Substitutions in a minibinder against a Pseudomonas response regulator

The target was a response regulator from Pseudomonas, possibly a single domain of the protein.

Target sequence: MHALKILLLEHNPYQLLAMHQQLNACGIYQVMTAEDTAQAADLMARRGSPDILICDLLPDDEARLAWLRQLSEQRAFYALIVHGNSHRAQLEQATRQARQLGIQALGFLQKPSSPPALRKLLEFYKAVSLLLPVAIEPHHYGELQSPSASLCLPNFPS

Starting binder sequence: MSEEERRRLEKLEKKIRKAIKILKKRIKALDDEEDEDVEGIKKNGKYLVNKNKKRKKKVEKKLAQ

Structure prediction before any mutation:
């Protein structure tokens, strides 16, 4: 059984630890943590693409949406869970915006989250993972530059 | 389309059908729960089902060509 690889992006170190512990309670132990987008990008480039990126997202945050879209197109991560303090309707709107950009957003969790709610979203990933282009070749030796160098605008050649 | 490409599309269609089945089963299991968060989670599950139904139609169209 493959354990899920999850990257947590959270600027508050206490909330980062709390979410890490909730993932452990769900049986997820391959957890990477980042306090900012630079750390997150570095981890994804150096340690490979996580199955799921968990981060906050506000509606109409154009910079964060563009960053997530670029990473998603590069396959730096495969799925997104939005996790934040915003009202449920705002988290839902942000999730829809990510989806409109082609990002595989599984859903959202309002802080404070719980292991049961988190587990339910993780169960959706198990179904979606059947559809990943799973073995995008183990190009492990030259893989690091592939996310940027292999980026091709999806609509450009068509 | 080559025979190899046709086989790849057939495998993909099978995987999409399986994914939809699993998602629907998990959404149905949530119907027995009256938790406040369940409605949001069900909504996200239904989104994933619809997205994969669209993928399935696209693959079926290619296979029919």
């Amino acid at each position: 059984m493959h354990a899920l690889k999850i990257l947590l992006l959270e600027h508050n170190p206490y909330q980062l630890l709390a979410m890490h512990q909730q993932l452990n309670a769900c049986g997820i132990y391959q957890v990477m943590t980042a306090e900012d987008t630079a750390q997150a990008a570095d981890l994804m480039a150096r340690r490979g693409s996580p199955d799921i990126l968990i981060c906050d997202l506000l509606p109409d945050d154009e910079a964060r949406l563009a960053w997530l879209r670029q990473l998603s197109e590069q396959r730096a991560f495969y799925a997104l869970i939005v996790h934040g303090n915003s009202h449920r309707a705002q988290l839902e709107q942000a999730t829809r915006q990510a989806r409109q950009l082609g990002i595989q957003a599984l859903g959202f969790l309002q802080k404070p989250s719980s292991p049961p709610a988190l587990r339910k979203l993780l169960e959706f990933y198990k179904a979606v993972s059947l559809l990943l282009p799973v073995a995008i070749e183990p190009h492990h030796y030259g893989e690091l530059q592939s996310p940027s160098a292999s980026l091709c605008l999806p609509n450009f050649p068509s | 389309m080559s025979e190899e490409e046709r086989r790849r599309l057939e495998k993909l269609e099978k995987k999409i059908r399986k994914a939809i089945k699993i998602l629907k089963k998990r959404i149905k299991a949530l119907d027995d729960e009256e938790d406040e968060d369940v409605e949001g989670i069900k909504k996200n599950g239904k989104y994933l089902v619809n997205k994969n139904k669209k993928r399935k139609k696209k693959v079926e169209k290619k296979l029919a060509q």

All structures and outcomes below came from structure prediction, not measurement, and real binding may differ.

Step 1. With I16F and E33T in place, the binder was predicted to underperform the template, at this point the starting design. In the template, I16 on the binder's first helix packed against target L131, and E33 in the binder's loop formed a salt bridge with target K120. The variant could not be placed on the target with confidence. Phenylalanine may have been too bulky beside L131, and threonine had no charge to offer K120, but the two effects could not be separated. Neither substitution was kept.

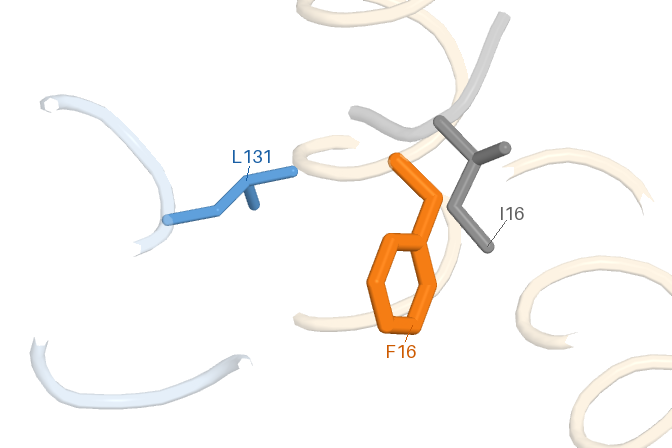
I16F beside target L131, with the old side chain in gray, the new one in orange and target residues in blue. Each close-up shows one of several predicted models, with close polar atoms joined by dashes; some don't hold up in repeat predictions, and the text doesn't count them.

Step 2. Relative to the template, A19K and L48A made the design a much poorer predicted binder. Binder A19 had rested against target A127 and L131, while L48, on the binder's second helix, had packed against target F124 and V128. No reliable complex emerged. A long, charged side chain at one nonpolar contact and a truncated one at the other were both plausible causes. The template was retained.

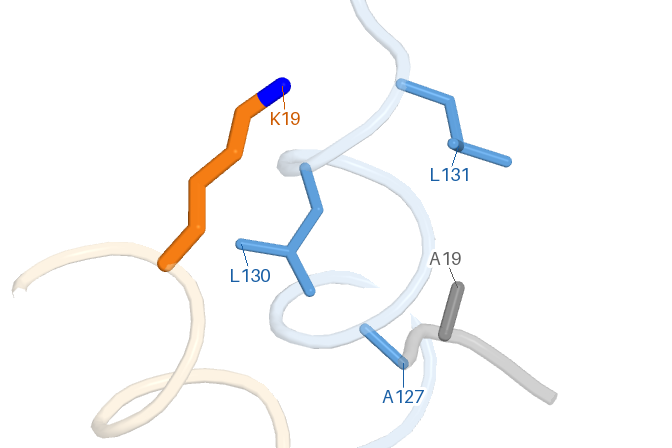
A19K near target A127, L130 and L131, with the variant laid onto the template's pose.

Step 3. Carrying K11V and A19T, the binder was improved in predicted binding over the template. Binder position 11 made no lasting target contact as either lysine or valine. T19 kept alanine's packing against target A127 and L131, reached target V128, and hydrogen-bonded to the backbone of A127. Threonine, with both a methyl and a hydroxyl, seemed suited to a nonpolar surface with a backbone group within reach, although a contribution from K11V could not be excluded. Elsewhere, binder D37 lost its salt bridge with target R88, and binder L48 lost contact with V128. Both substitutions entered the template.

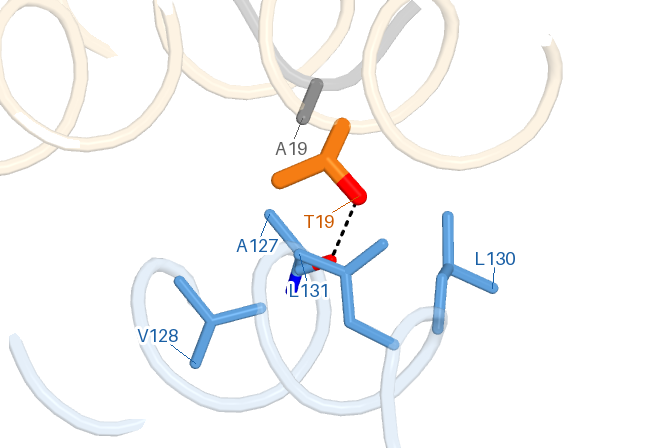
A19T among target A127, V128, L130 and L131.

Step 4. K15F and E39D were expected to make the binder stick to the target far less tightly. In the template, binder K15 only grazed target L130 and L131, and binder E39 only grazed target R88. The variant had no dependable bound pose, and such faint contacts did not explain so large a loss. The substitutions might have affected the binder's own helices, since aspartate, for one, favors a helix less than glutamate does. Both were discarded.

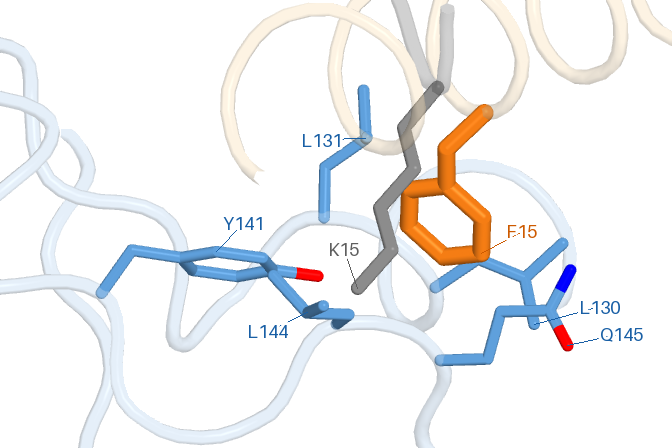
K15F with target L130, L131, Y141, L144 and Q145.

Step 5. The binder was changed by K18F, and what followed for predicted binding was impairment. Lysine and phenylalanine at this first-helix position both packed against target L130, so the ring gained no new partner and the contacts did not account for the decline. Lysine may simply have suited the site better, since it can lay its carbon chain against a leucine while its charged tip stays in water. K18 remained.

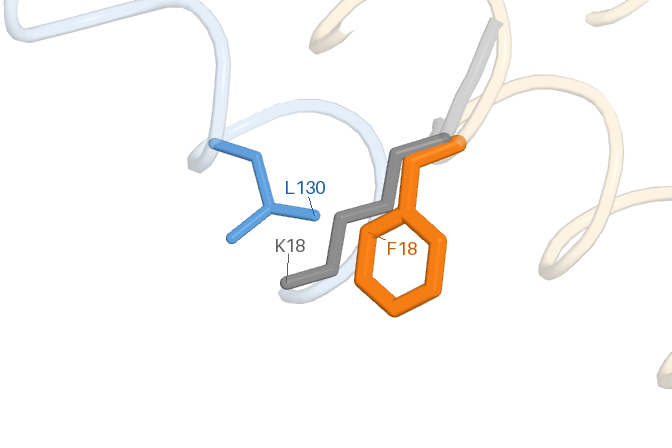
K18F beside target L130.

Step 6. Modelled engagement of the target by the variant with R26E and K43R intensified. Binder R26 had formed a salt bridge with target E123 and packed against target F124. E26 bridged to target K120 instead, with a backbone hydrogen bond to that residue as well, and packed against E123 and F124, despite lying close to the like charge of E123. On the binder's second helix, R43 kept the salt bridge that lysine had made with target E92 and added packing against it. Binder E33 gave up its bridge to K120, binder E36 and D37 each gained one to target R88, and binder L48 regained target V128. The benefit may have come from this wider rearrangement of charge pairs and could not be assigned to one substitution. Both were carried forward.

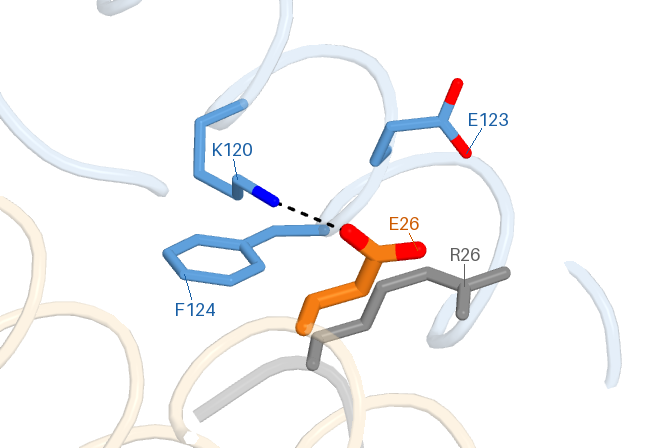
R26E with target K120, E123 and F124.

Step 7. With T19S and L23I in place, the binder was predicted to fall far short of the template. Binder S19 preserved the hydrogen bond to the backbone of target A127 but lost threonine's packing against target A127, V128 and L131. Binder I23 contacted target F124 and A127, as leucine had. Binder E26 also lost its backbone hydrogen bond to target K120, and binder I27 lost its packing on F124. The pattern suggested that a hydroxyl at position 19 was not enough without the methyl, though isoleucine's different branching could also have disturbed the fit. Neither was kept.

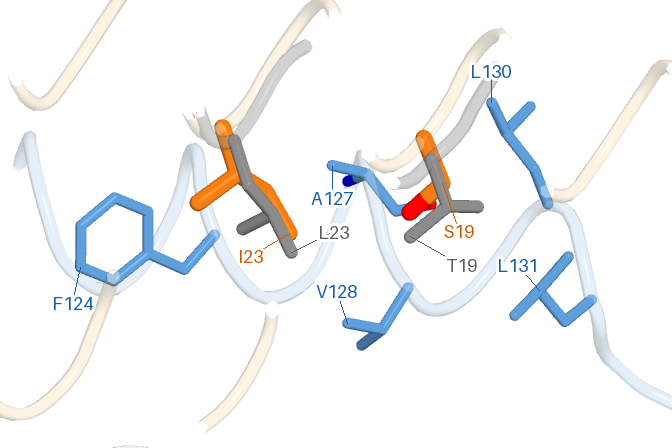
T19S and L23I with target F124, A127, V128, L130 and L131.

Step 8. Relative to the template, K15V and D37M made the design a far weaker binder in the prediction. Binder K15 had only brushed target L130, L131 and V134, whereas binder D37 had formed a salt bridge with target R88. The variant's position on the target was uncertain. Methionine could not replace that charge pair, but step 3 had shown an improvement despite losing it. This was also another loss involving a hydrophobic residue at position 15, so either substitution could have been responsible. The template stood.

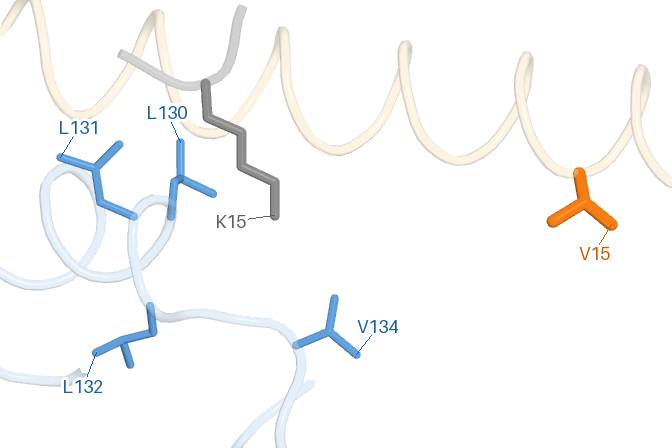
K15V near target L130, L131, L132 and V134, with the variant laid onto the template's pose.

Step 9. Carrying I41L, the binder was improved in computed binding over the template. On the binder's second helix, I41 had packed against target A117, K120 and F124. L41 kept the first two and exchanged F124 for target L121. Leucine branches one carbon farther from the backbone than isoleucine, which probably let it fit this stretch of target helix better. Nearby, binder D35 gained a hydrogen bond to target S114 and binder D37 gained packing on A117, while binder L48 again lost target V128. As the only substitution, I41L could be credited with the gain, and it joined the template.

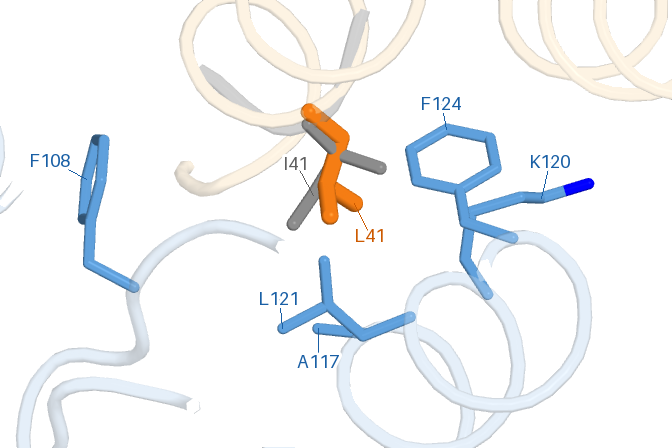
I41L among target F108, A117, K120, L121 and F124.

Step 10. D35E and N44F were expected to make the binder hold the target much less tightly. In the binder's loop, D35 had hydrogen-bonded to target S114. On its second helix, N44 had hydrogen-bonded to target R99 and packed against target L106, G107 and F108. No trustworthy pose was obtained. Phenylalanine may have been too large for a site so close to the target's backbone, and the longer glutamate may have overshot S114. Both were dropped.

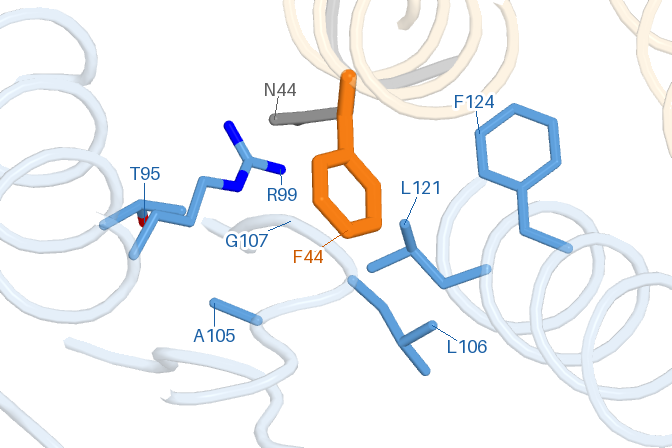
N44F near target T95, R99, A105, L106, G107, L121 and F124, with the variant laid onto the template's pose.

Step 11. The binder was changed by N44R and K51L, and the predicted consequence was severe impairment. The substitutions replaced two hydrogen-bonding residues of the second helix, N44 facing target R99 and K51 facing target Q104, and the variant did not dock convincingly. Arginine would have brought both bulk and a like charge next to R99, while leucine's side chain could not hydrogen-bond to Q104. Their shares of the loss were unresolved, and the template was unchanged.

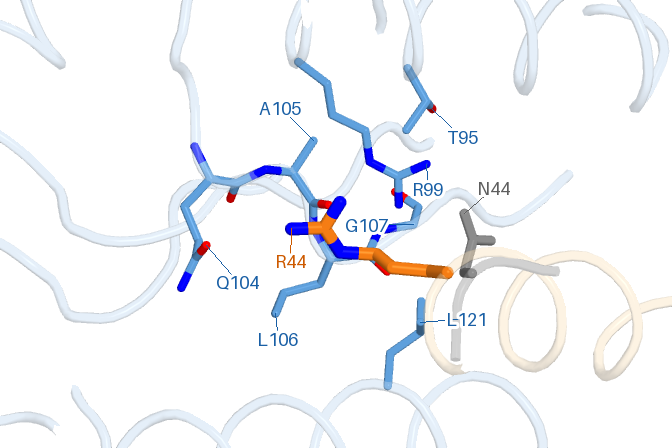
N44R near target T95, R99, Q104, A105, L106, G107 and L121, with the variant laid onto the template's pose.

Step 12. Predicted engagement of the target by the L48V variant waned sharply. Binder L48 had packed against target F124, and with valine there the complex could no longer be modelled confidently. Valine is shorter and a poorer helix former, so it may have failed to reach F124 or unsettled the binder's second helix. This single substitution showed how sensitive the position was, and a need for leucine's reach would also fit the result with L48A in step 2. L48 stayed.

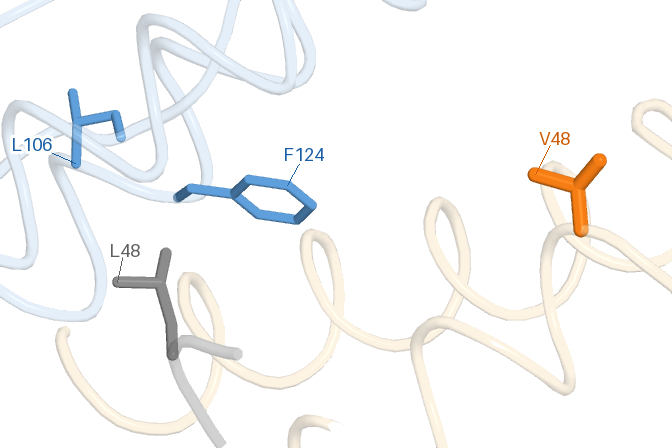
L48V near target L106 and F124, with the variant laid onto the template's pose.

Step 13. With T19W and D37Y in place, the binder was predicted to underperform the template by a wide margin. Binder T19 had hydrogen-bonded to the backbone of target A127 and packed against A127 and V128. Binder D37 had bridged to target R88 and packed against target A117. The variant yielded no credible pose. Tryptophan, like lysine earlier, was probably too large at position 19, and tyrosine removed the charge at position 37 while adding bulk. Neither was adopted.

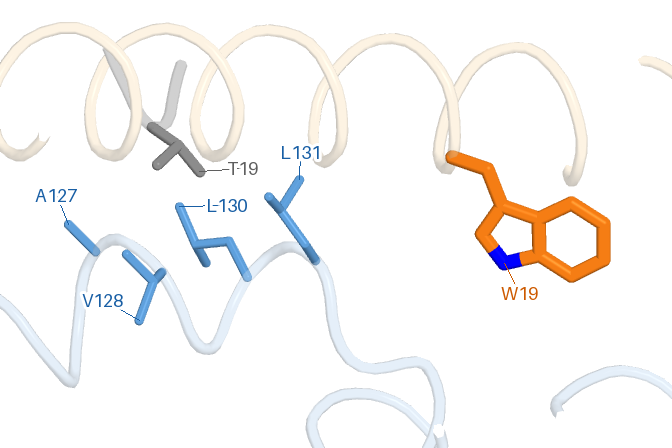
T19W near target A127, V128, L130 and L131, with the variant laid onto the template's pose.

Step 14. Relative to the template, I16V and N44A made the design a roughly equivalent predicted binder. Binder V16 still packed against target L131, and binder R55 gained a contact with the same residue. Binder A44 lost asparagine's hydrogen bond to target R99 and only skimmed target R99, L106, G107 and F124. Unless the substitutions offset each other, that hydrogen bond was dispensable, which pointed to bulk as the likelier problem at position 44 in steps 10 and 11. With no clear gain, the template was retained.

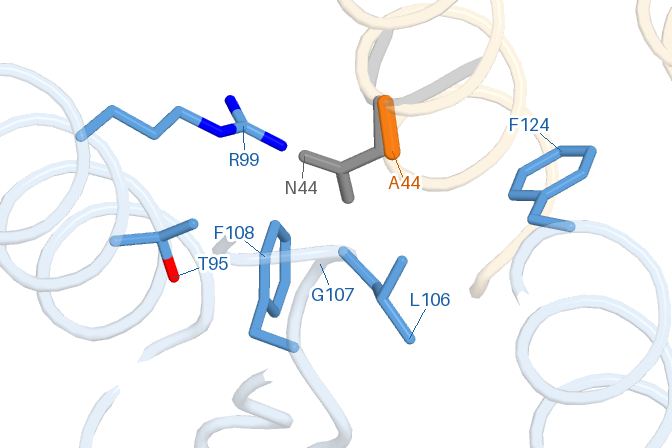
N44A among target T95, R99, L106, G107, F108 and F124.

Step 15. Carrying E36I, the binder was impaired in modelled binding against the template. In the binder's loop, E36 had formed a salt bridge with target R88, and I36 packed against target P116 instead. Binder D37 gained packing on R88, but binder R43 now lay close to that like charge. Three other contacts disappeared: binder I16 with target L131, binder D35 with target S114, and binder D37 with target A117. The acid had probably helped to position the loop and balance the nearby arginines, which a nonpolar contact could not do. E36 was kept.

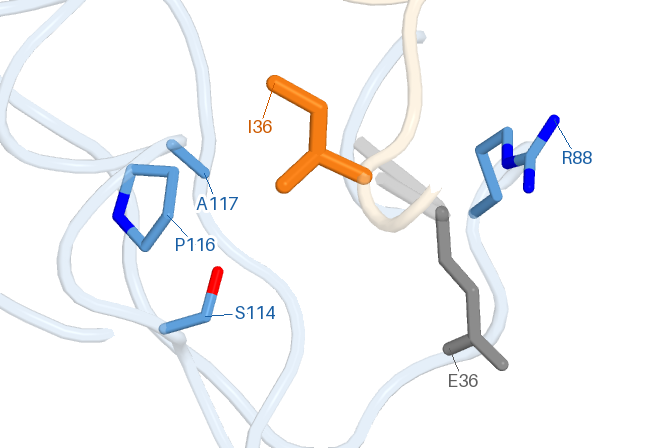
E36I with target R88, S114, P116 and A117.

Step 16. A29E was expected to leave the binder sticking to the target about as before. On the binder's first helix, A29 had made only marginal contact with target K120, and E29 formed a salt bridge with it. K120 was already paired with binder E26, so a second acid may have added little beyond what it cost in lost hydration. The substitution was not carried forward.

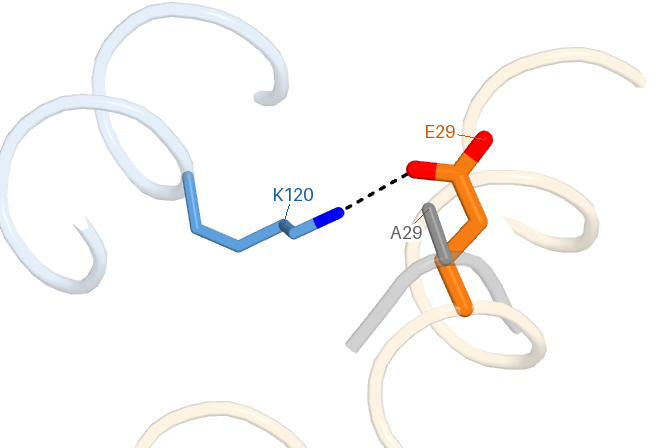
A29E beside target K120.

Step 17. The binder was changed by L12W, and what followed for predicted binding was essentially no net effect. Binder L12, on the first helix, had scarcely reached target L131. W12 packed against L131 and target C152, and the binder shifted its pose. The added contact may have been offset by that repositioning, though the contacts alone did not settle this. The template was retained.

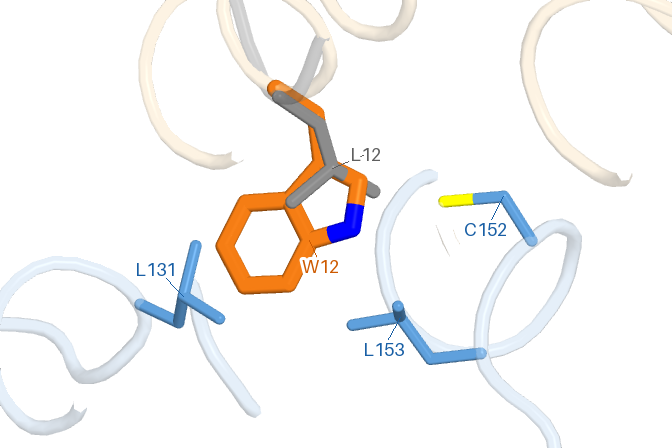
L12W with target L131, C152 and L153, with the template laid onto the new pose.

The best design overall was the template from step 9, carrying K11V, A19T, R26E, I41L and K43R. It was predicted to bind far better than the starting design, with a confidently modelled interface.

Final binder sequence: MSEEERRRLEVLEKKIRKTIKILKKEIKALDDEEDEDVEGLKRNGKYLVNKNKKRKKKVEKKLAQ

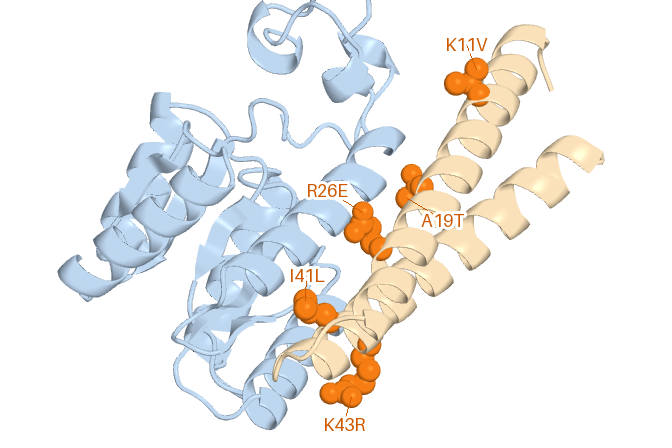
The whole final complex, with the target in pale blue, the binder in pale orange and the side chains that differ from the start as orange spheres.

The predictions favored a binder that covered the target's helical surface from A117 to L131 with closely fitted, mostly aliphatic side chains. Binder I16, I22, L23, I27, L30, L41 and L48 supplied much of that packing. Single substitutions favored leucine over isoleucine at 41, against target A117, K120 and L121, and strongly favored leucine over valine at 48, against target F124. Binder position 19 appeared to need a small residue that could still pack, with threonine also bonding to the backbone of target A127. Position 44, beside target L106 and G107, seemed to need a compact residue such as asparagine or alanine.

Around this core, the predictions favored complementary polar residues: binder E26 for target K120, binder E36 and D37 for target R88, and binder R43 for target E92. Binder D35 and K51 hydrogen-bonded to target S114 and Q104, and binder Y47 packed against target R99, though none was tested alone. The changes to avoid were a shorter side chain at binder position 48, phenylalanine at 18 and a hydrophobic replacement for the acid at 36. On the weaker evidence of paired substitutions, the predictions also disfavored bulky residues at 16, 19 and 44 and hydrophobic ones at 15 and 37. Extra peripheral contacts from binder positions 12 and 29 brought no predicted benefit.